Researcher: The target is Ribonuclease 3, an enzyme that cleaves double-stranded RNA.

Target sequence: MALKRPTGETLAGLVVARTGHVFRDIRLLETALTHSSAVKAASNNQRLEFLGDRVLGLVVAEMLFEKFPDAPEGEIAPRFNALVDAKTCSEVGIEMQLENLVRADAALKTRSRGSGGNYLADAVEALIAAVYLDGGIDAARRFVLRYWEPRSSTVVTKPRNPKSDLQEWIAKTSDARPEYVIEKREGPDHQPVFTISLQVSGFAPSVGTGGSRRAAEEAAASAFLVREGVWANKGSAA

Starting nanobody: QVQLQESGGGLVQAGGSLRLSCAASGNISISNAMGWYRQAPGKEREFVAAILSDGSRLYADSVKGRFTISRDNAKNTVYLQMNSLKPEDTAVYYCASPFFDYWGQGTQVTVSS

Folding the sequences together gives this model.
């Protein structure tokens, strides 16, 4: 048996603890919590979701800029993308316990139970917009940081890139530049095998092989990072 | 058994003051978000004040400057100091833990003109 969804002043009162914001315009709040599956056109949260996506992006970008002042854009961008994606927004919606507060089609809620659905992500973004419109950017920032600041430390980031990781590690450790030298090229032209030596002044060379120059270079860089203890030497993964 | 218990209500003349208390018992921790709500006859229950886990205090516009929420973690108690009371403040006042949907039974506040 589903509990009756709160509305009006009762809904506004319950949302205060979740957002840190006391709404003046309760209709704005109700629109933010009305999914398109329940109500069509201007009375649903789609336009607020659009705006909220941008407000979230701004606040998360600000947070990352301040938190990681020495990180290059190539490291910030994957963190940003993971933090603002629909999965993260759904997780925030679950943490806020929004399921009973959002007006949405019953079938949609049932198939989304326990996993967080896109409708919760939409509602979170729409709420961010509603707080922004009702309370300004400082209110929206406080709301966003309440849920996103803790996540900034644990976000799953970019796939491993051994050549980039090597370049970054060498830059912190020495003035040397890595140099990839082709030692061998074997096999028929349509199925070559490259053997590449990675050479860094002050370090022993490492060797990688692969079916292309790039694959061999990545193998050499991976071997270097594992040997030097930069990457964990896991028996099942390097 | 009641896990949130309000006290301190009563009859007071306009302009007067009351201090409401909310004693939490059992496993309820007031270190999380706690709030005061009120319900006048024929009206929806409305927000009055909240104190968040980070110590931030929030108030409805109708009570800002007149009411103060606070908590004493050692006594596991939340307070609402109500000053400059008006007849429109007349209501049953409820203490709540809004994330966990725990509510007290309420305490009546009546402000006479």
């Amino acid at each position: 048996m589903a509990l009756k969804r709160p509305t009006g002043e009762t809904l506004a009162g319950l949302v205060v603890a979740r957002t840190g914001h006391v709404f003046r315009d309760i209709r704005l709040l109700e629109t933010a919590l009305t999914h398109s599956s329940a109500v069509k056109a201007a009375s649903n949260n789609q336009r607020l979701e659009f705006l909220g996506d941008r407000v979230l992006g701004l606040v998360v970008a600000e947070m990352l800029f301040e938190k990681f002042p020495d990180a290059p854009e190539g490291e910030i961008a994957p963190r940003f993308n993971a933090l603002v994606d629909a999965k993260t927004c759904s997780e925030v919606g679950i943490e806020m316990q929004l399921e009973n507060l959002v007006r949405a089609d019953a079938a949609l809620k049932t198939r989304s139970r326990g996993s967080g659905g896109n409708y919760l992500a939409d509602a979170v973004e729409a709420l961010i917009a509603a707080v922004y419109l009702d309370g300004g950017i400082d209110a929206a920032r406080r709301f966003v940081l309440r849920y996103w600041e803790p996540r900034s430390s644990t976000v799953v980031t970019k796939p491993r890139n051994p050549k980039s990781d090597l370049q970054e590690w060498i830059a912190k450790t020495s003035d040397a530049r890595p140099e990839y030298v082709i030692e061998k090229r074997e096999g028929p032209d349509h199925q070559p095998v490259f053997t590449i030596s990675l050479q860094v002044s002050g370090f022993a060379p490492s060797v990688g092989t692969g079916g292309s120059r790039r694959a061999a270079e990545e193998a050499a860089a991976s071997a270097f990072l594992v040997r030097e203890g930069v990457w964990a030497n896991k028996g099942s993964a390097a | 058994q009641v896990q949130l218990q309000e006290s301190g209500g009563g009859l007071v003349q306009a302009g007067g003051s009351l201090r409401l208390s909310c004693a939490a018992s059992g496993n309820i921790s007031i270190s999380n978000a706690m709030g005061w709500y009120r319900q006048a006859p024929g009206k929806e229950r409305e927000f009055v004040a909240a104190i968040l886990s980070d110590g931030s205090r929030l108030y409805a516009d109708s009570v800002k400057g007149r009411f103060t929420i606070s908590r004493d973690n050692a006594k596991n108690t939340v307070y609402l100091q109500m000053n400059s009371l008006k007849p429109e403040d007349t209501a049953v006042y409820y203490c709540a833990s809004p994330f966990f949907d725990y509510w007290g039974q309420g305490t009546q506040v009546t402000v006479s003109s």

Numbering each chain sequentially, without an antibody scheme, where is the site?

Modeller: It spans helices and adjoining loops. Binder Tyr37 hydrogen-bonds to target Gly13, binder Phe47 and Leu58 together cover target Val16, Gly20 and Val22, and binder Phe99 rests on target Ala17 and Arg18. All structures and outcomes here are computed, not measured.

Researcher: Would you expect the binder substitutions alanine 33 to aspartate, serine 56 to tyrosine and proline 98 to glycine to loosen its hold?

Modeller: No, the predicted hold tightens, making this design the incumbent, our best so far. In CDR1, Asp33 takes over the salt bridge to target Arg146 from binder Asp54. In CDR2, Tyr56 reaches target Arg142, where serine had no steady contact. In CDR3, Gly98, like the proline, only grazes the target. The new contacts plausibly help, but no substitution is isolated.

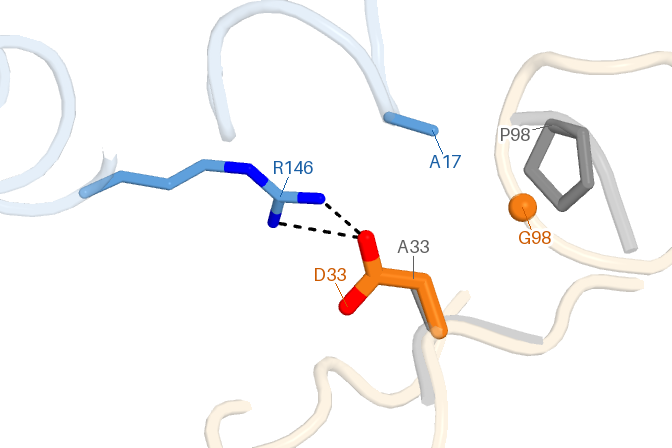
Proline 98 to glycine and alanine 33 to aspartate near target Ala17 and Arg146, with the old binder overlaid on the new pose (old side chains gray, new orange, target blue). Only one of the repeated predictions is pictured each time, with dashes for its possible hydrogen bonds; the description keeps to bonds found in a majority of the models.

Researcher: Do aspartate 33 to tryptophan, leucine 52 to glutamine and phenylalanine 99 to tyrosine give better affinity than the incumbent's?

Modeller: No, far poorer predicted affinity, with no reliable pose. Tryptophan cannot keep the salt bridge to target Arg146, which may contribute.

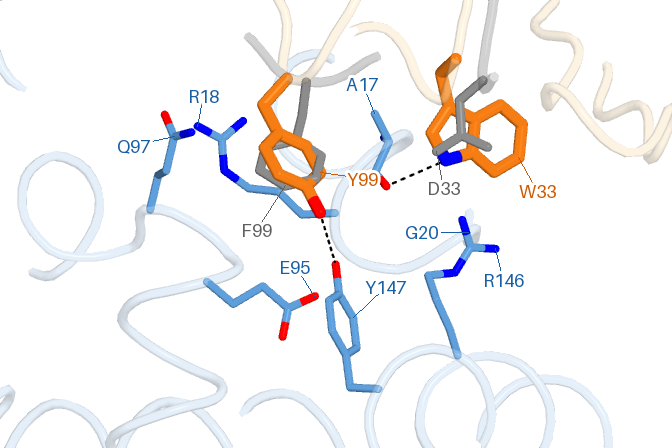
Phenylalanine 99 to tyrosine and aspartate 33 to tryptophan, with target Ala17, Arg18 and Arg146.

Researcher: How does aspartate 101 to asparagine fare?

Modeller: About equally in the prediction, so it is not kept. This CDR3 residue, previously without a steady partner, hydrogen-bonds to target Gln97. That bond may merely replace one with water.

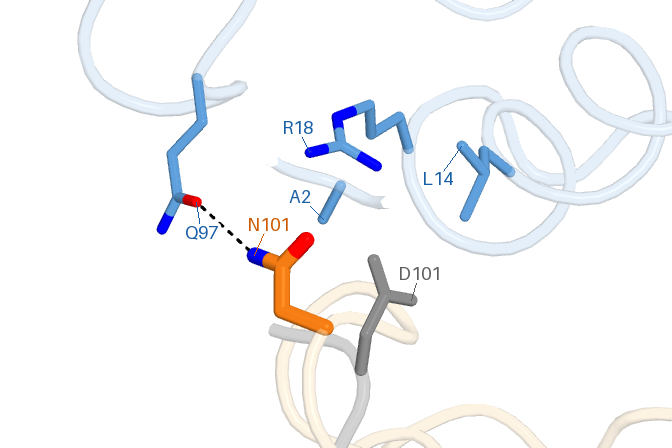
Aspartate 101 to asparagine, with target Leu14, Arg18 and Gln97.

Researcher: How do phenylalanine 99 to tryptophan and aspartate 101 to methionine look for binding?

Modeller: Poor; modelled binding deteriorates. Tryptophan keeps phenylalanine's contacts with target Ala17, Arg18, Met96 and Gln97 and adds Glu95, while methionine only brushes target Gln97. These contacts don't explain the decline.

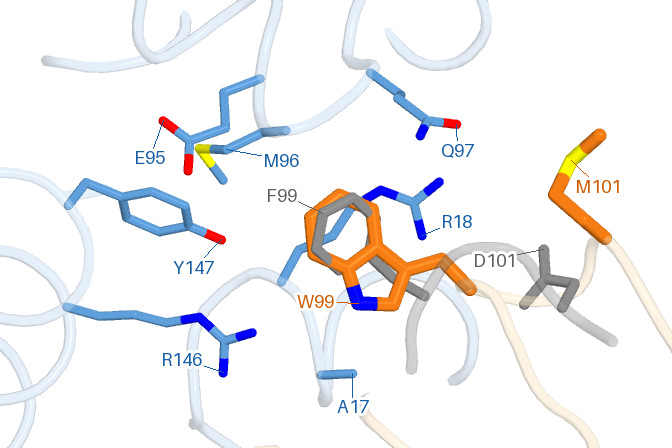
Phenylalanine 99 to tryptophan and aspartate 101 to methionine, with target Arg18, Glu95 and Gln97.

Researcher: Would tyrosine 56 to isoleucine, leucine 58 to glycine and phenylalanine 100 to serine loosen the hold?

Modeller: Yes, the predicted hold loosens greatly, and placement becomes uncertain. Glycine removes the side chain covering target Gly20 and Val22, and isoleucine replaces the ring against target Arg142. Either loss could matter.

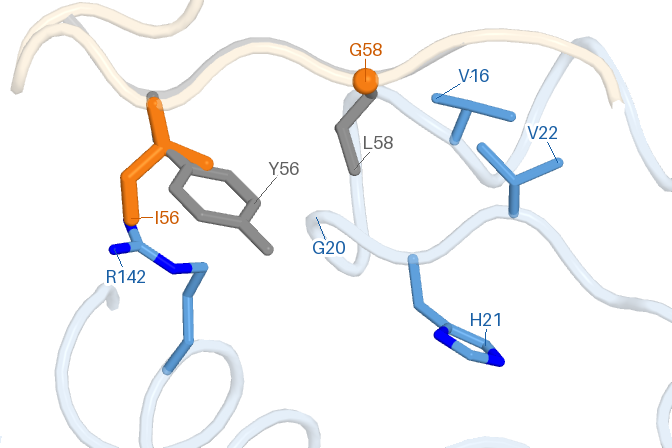
Leucine 58 to glycine and tyrosine 56 to isoleucine, overlaid on the earlier pose near target Gly20, Val22 and Arg142.

Researcher: Do aspartate 54 to leucine and phenylalanine 100 to tyrosine improve affinity?

Modeller: No, computed affinity is far poorer, without a trustworthy pose. Neither position steadily touches the target in the incumbent, so contacts offer no explanation.

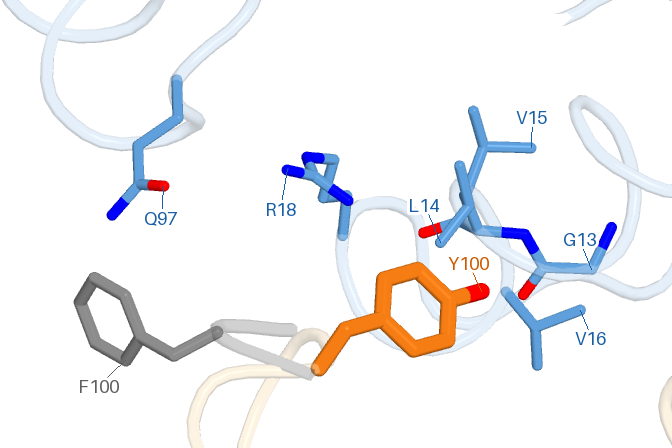
Phenylalanine 100 to tyrosine, overlaid on the earlier pose near target Leu14, Arg18 and Gln97.

Researcher: How does the design with arginine 57 to threonine and glycine 98 to proline fare?

Modeller: It is predicted to fare far worse, with no settled placement. Binder Arg57 had no steady contact, and Gly98 only grazed target Ala17. Restoring proline might constrain CDR3, but the starting design accommodated it, and threonine could equally be responsible.

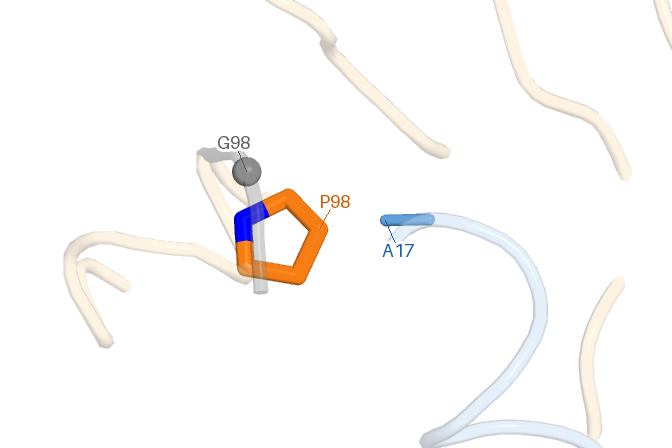
Glycine 98 to proline, overlaid on the earlier pose beside target Ala17.

Researcher: How does leucine 58 to glutamine look?

Modeller: Very poor; predicted binding deteriorates sharply, leaving no dependable pose. This CDR2 leucine lay against target Gly20 and Val22, a nonpolar patch that probably cannot repay a polar amide for shedding its water.

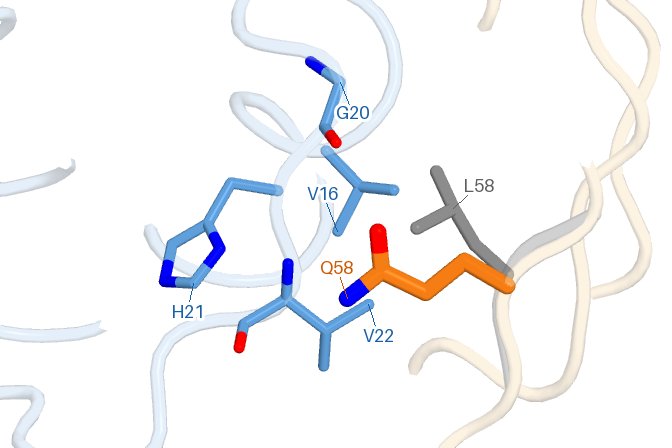
Leucine 58 to glutamine, overlaid on the earlier pose near target Val16, Gly20 and Val22.

Researcher: Would you expect phenylalanine 99 to leucine to loosen the hold?

Modeller: No, the modelled hold is about unchanged, and the incumbent stays. Leucine still meets target Ala17, Arg18, Met96 and Gln97, suggesting that hydrophobic bulk suffices without an aromatic ring.

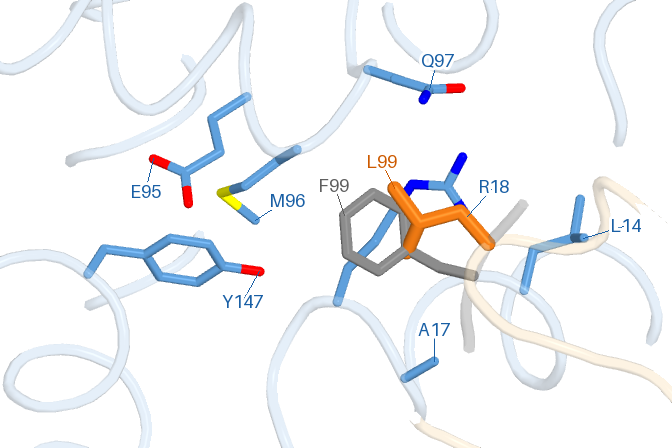
Phenylalanine 99 to leucine, with target Ala17, Arg18, Met96 and Gln97.

Researcher: Does leucine 58 to tyrosine give better affinity?

Modeller: No, expected affinity is far poorer, and the pose is uncertain. Tyrosine may be too bulky or polar for leucine's place against target Gly20 and Val22. Alongside glutamine, it suggests that both shape and nonpolar character matter.

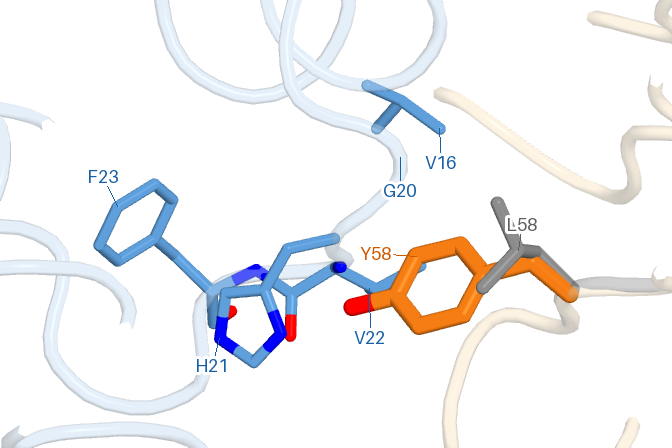
Leucine 58 to tyrosine, overlaid on the earlier pose near target Gly20, His21 and Val22.

Researcher: How does aspartate 54 to tyrosine fare against the incumbent?

Modeller: Far worse in the prediction, with no reliable placement. Contacts don't explain it, as this aspartate has no steady target partner. Since the design with leucine here also suffered, aspartate may support CDR2's shape or offer useful charge.

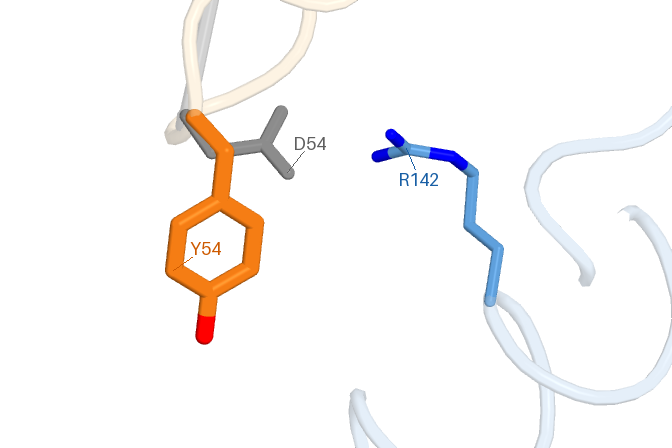
Aspartate 54 to tyrosine, overlaid on the earlier pose near target Arg142.

Researcher: How does phenylalanine 99 to tyrosine look by itself?

Modeller: Unremarkable, with predicted binding about unchanged, so phenylalanine stays. Tyrosine preserves the packing and adds a hydrogen bond to target Tyr147, without evident benefit. The earlier setback involving this substitution therefore probably depended on the changes at binder positions 33 or 52.

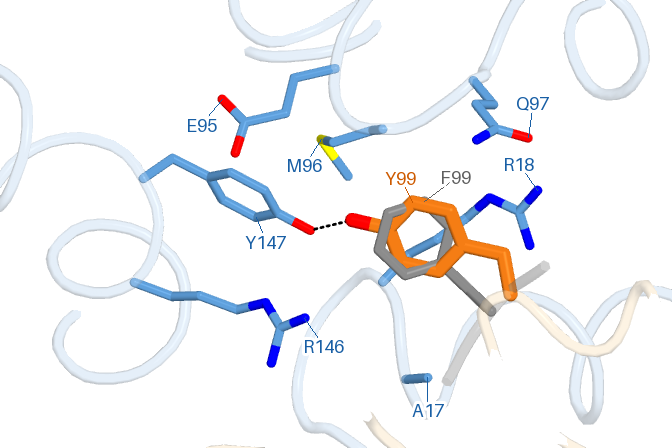
Phenylalanine 99 to tyrosine, with target Arg18, Met96 and Tyr147.

Researcher: Would serine 31 to alanine and phenylalanine 100 to glycine loosen the hold?

Modeller: No, the computed hold tightens, and this becomes the incumbent. Neither position has steady target contact before or after, although binder Leu58 now also reaches target Val16. The benefit may be indirect, through loop shape, and could come from either substitution.

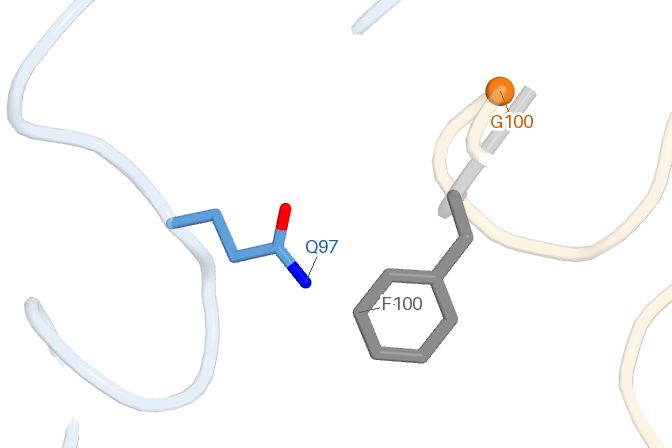
Phenylalanine 100 to glycine, with target Gln97.

Researcher: Do aspartate 33 to asparagine and tyrosine 56 to glutamate give better affinity?

Modeller: No, about equal predicted affinity, so neither is kept. Asparagine gives up the salt bridge to target Arg146 and rests on target Ala17, while glutamate replaces tyrosine's packing with salt bridges to target Arg142 and Arg146. The relocated negative charge may compensate for the lost one.

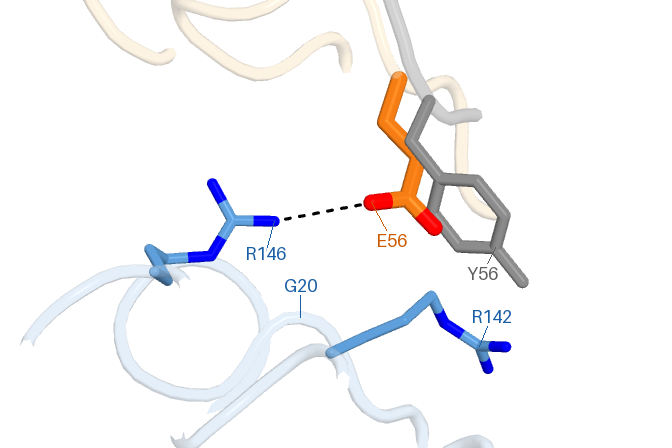
Tyrosine 56 to glutamate, with target Arg142 and Arg146.

Researcher: How do tyrosine 56 to phenylalanine and glycine 98 to alanine fare?

Modeller: About equally as modelled, leaving the incumbent in place. The ring still lies against target Arg142, so the hydroxyl seems dispensable, and alanine only skims target Leu14, Ala17 and Arg18.

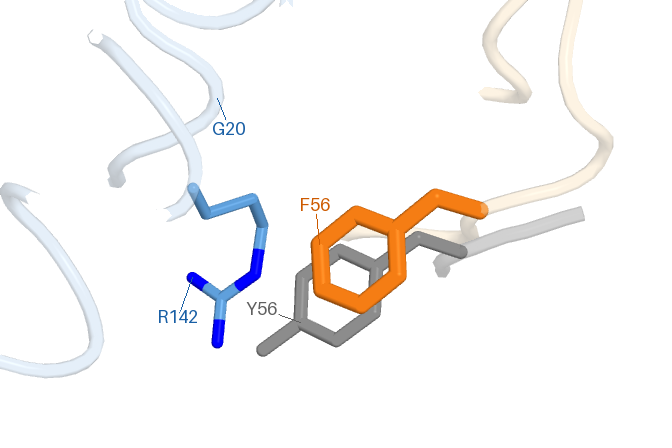
Tyrosine 56 to phenylalanine, with target Gly20 and Arg142.

Researcher: How does glycine 100 to proline look?

Modeller: Promising: predicted binding improves, giving a new incumbent. Proline nestles against target Leu14, where glycine had no steady contact. Binder Phe99 gains a backbone hydrogen bond to target Arg18, and binder Asp101 bonds to target Gln97, though binder Glu44 loses its bond to the backbone of target Thr10. Proline's rigidity may hold CDR3 in a suitable shape.

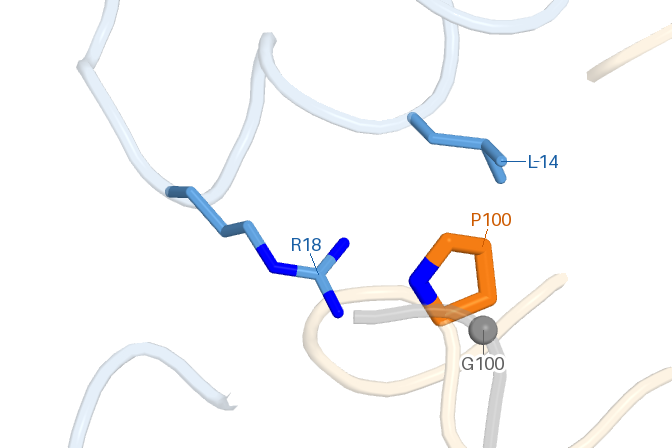
Glycine 100 to proline, with target Leu14 and Arg18.

Researcher: Would tyrosine 56 to arginine, leucine 58 to alanine and proline 100 to leucine loosen the hold?

Modeller: Yes, the predicted hold loosens greatly, and the pose changes. Position 56 leaves target Arg142 for target Glu95 and Tyr147, alanine loses target Gly20 and Val22, and position 100 moves from target Leu14 to Met1 and Leu3. Charge repulsion, lost packing and a looser loop could each contribute.

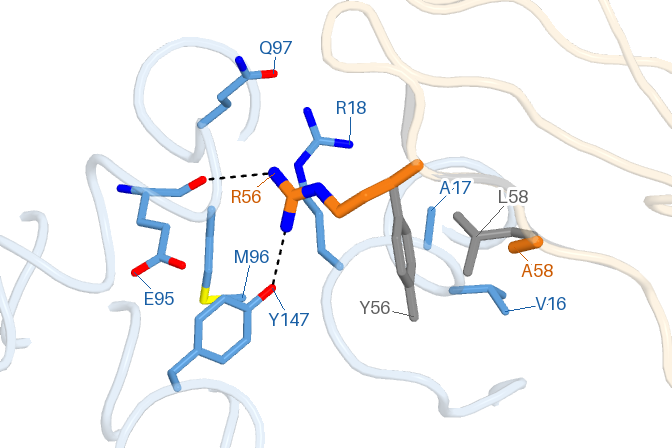
Tyrosine 56 to arginine and leucine 58 to alanine near target Val16, Ala17, Glu95 and Tyr147, with the old binder overlaid on the new pose.

Researcher: Which design is best overall?

Modeller: The one carrying serine 31 to alanine, alanine 33 to aspartate, serine 56 to tyrosine, proline 98 to glycine and phenylalanine 100 to proline. It is predicted to bind far better than the start, with a confidently modelled interface.

Final sequence: QVQLQESGGGLVQAGGSLRLSCAASGNISIANDMGWYRQAPGKEREFVAAILSDGYRLYADSVKGRFTISRDNAKNTVYLQMNSLKPEDTAVYYCASGFPDYWGQGTQVTVSS

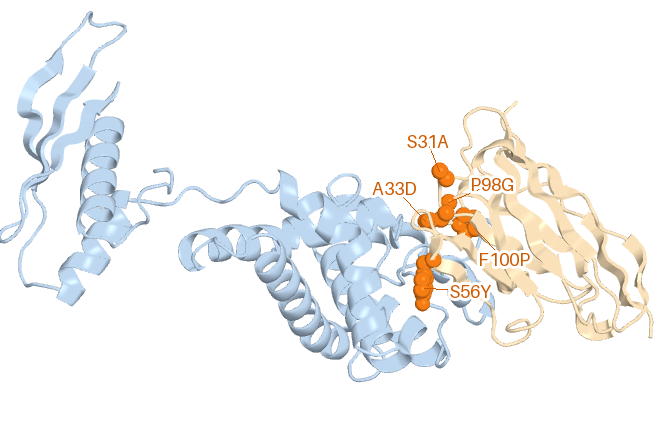
The whole final complex, with the target pale blue, the binder pale orange and side chains that differ from the start as orange spheres.

Researcher: What does this target want from a binder?

Modeller: The predictions favor nonpolar cover for target Val16, Gly20 and Val22, supplied by binder Phe47 and Leu58, alongside framework hydrogen bonds from Tyr37 and Glu44 to target Gly13 and Thr10. Facing target Arg142 and Arg146, they favor an acid: binder Asp33 with an aromatic ring at 56, or, about equally, Asn33 with Glu56.

In CDR3, they favor a small residue at 98, phenylalanine, leucine or tyrosine at 99, and proline at 100 against target Leu14.

They argue against glutamine or tyrosine at binder position 58, and against tyrosine in place of binder Asp54, despite its lack of steady contact. Shrinking 58, arginine at 56 and tryptophan at 33 or 99 also look risky, though they appear only alongside other substitutions. An extra hydrogen bond alone need not improve predicted binding.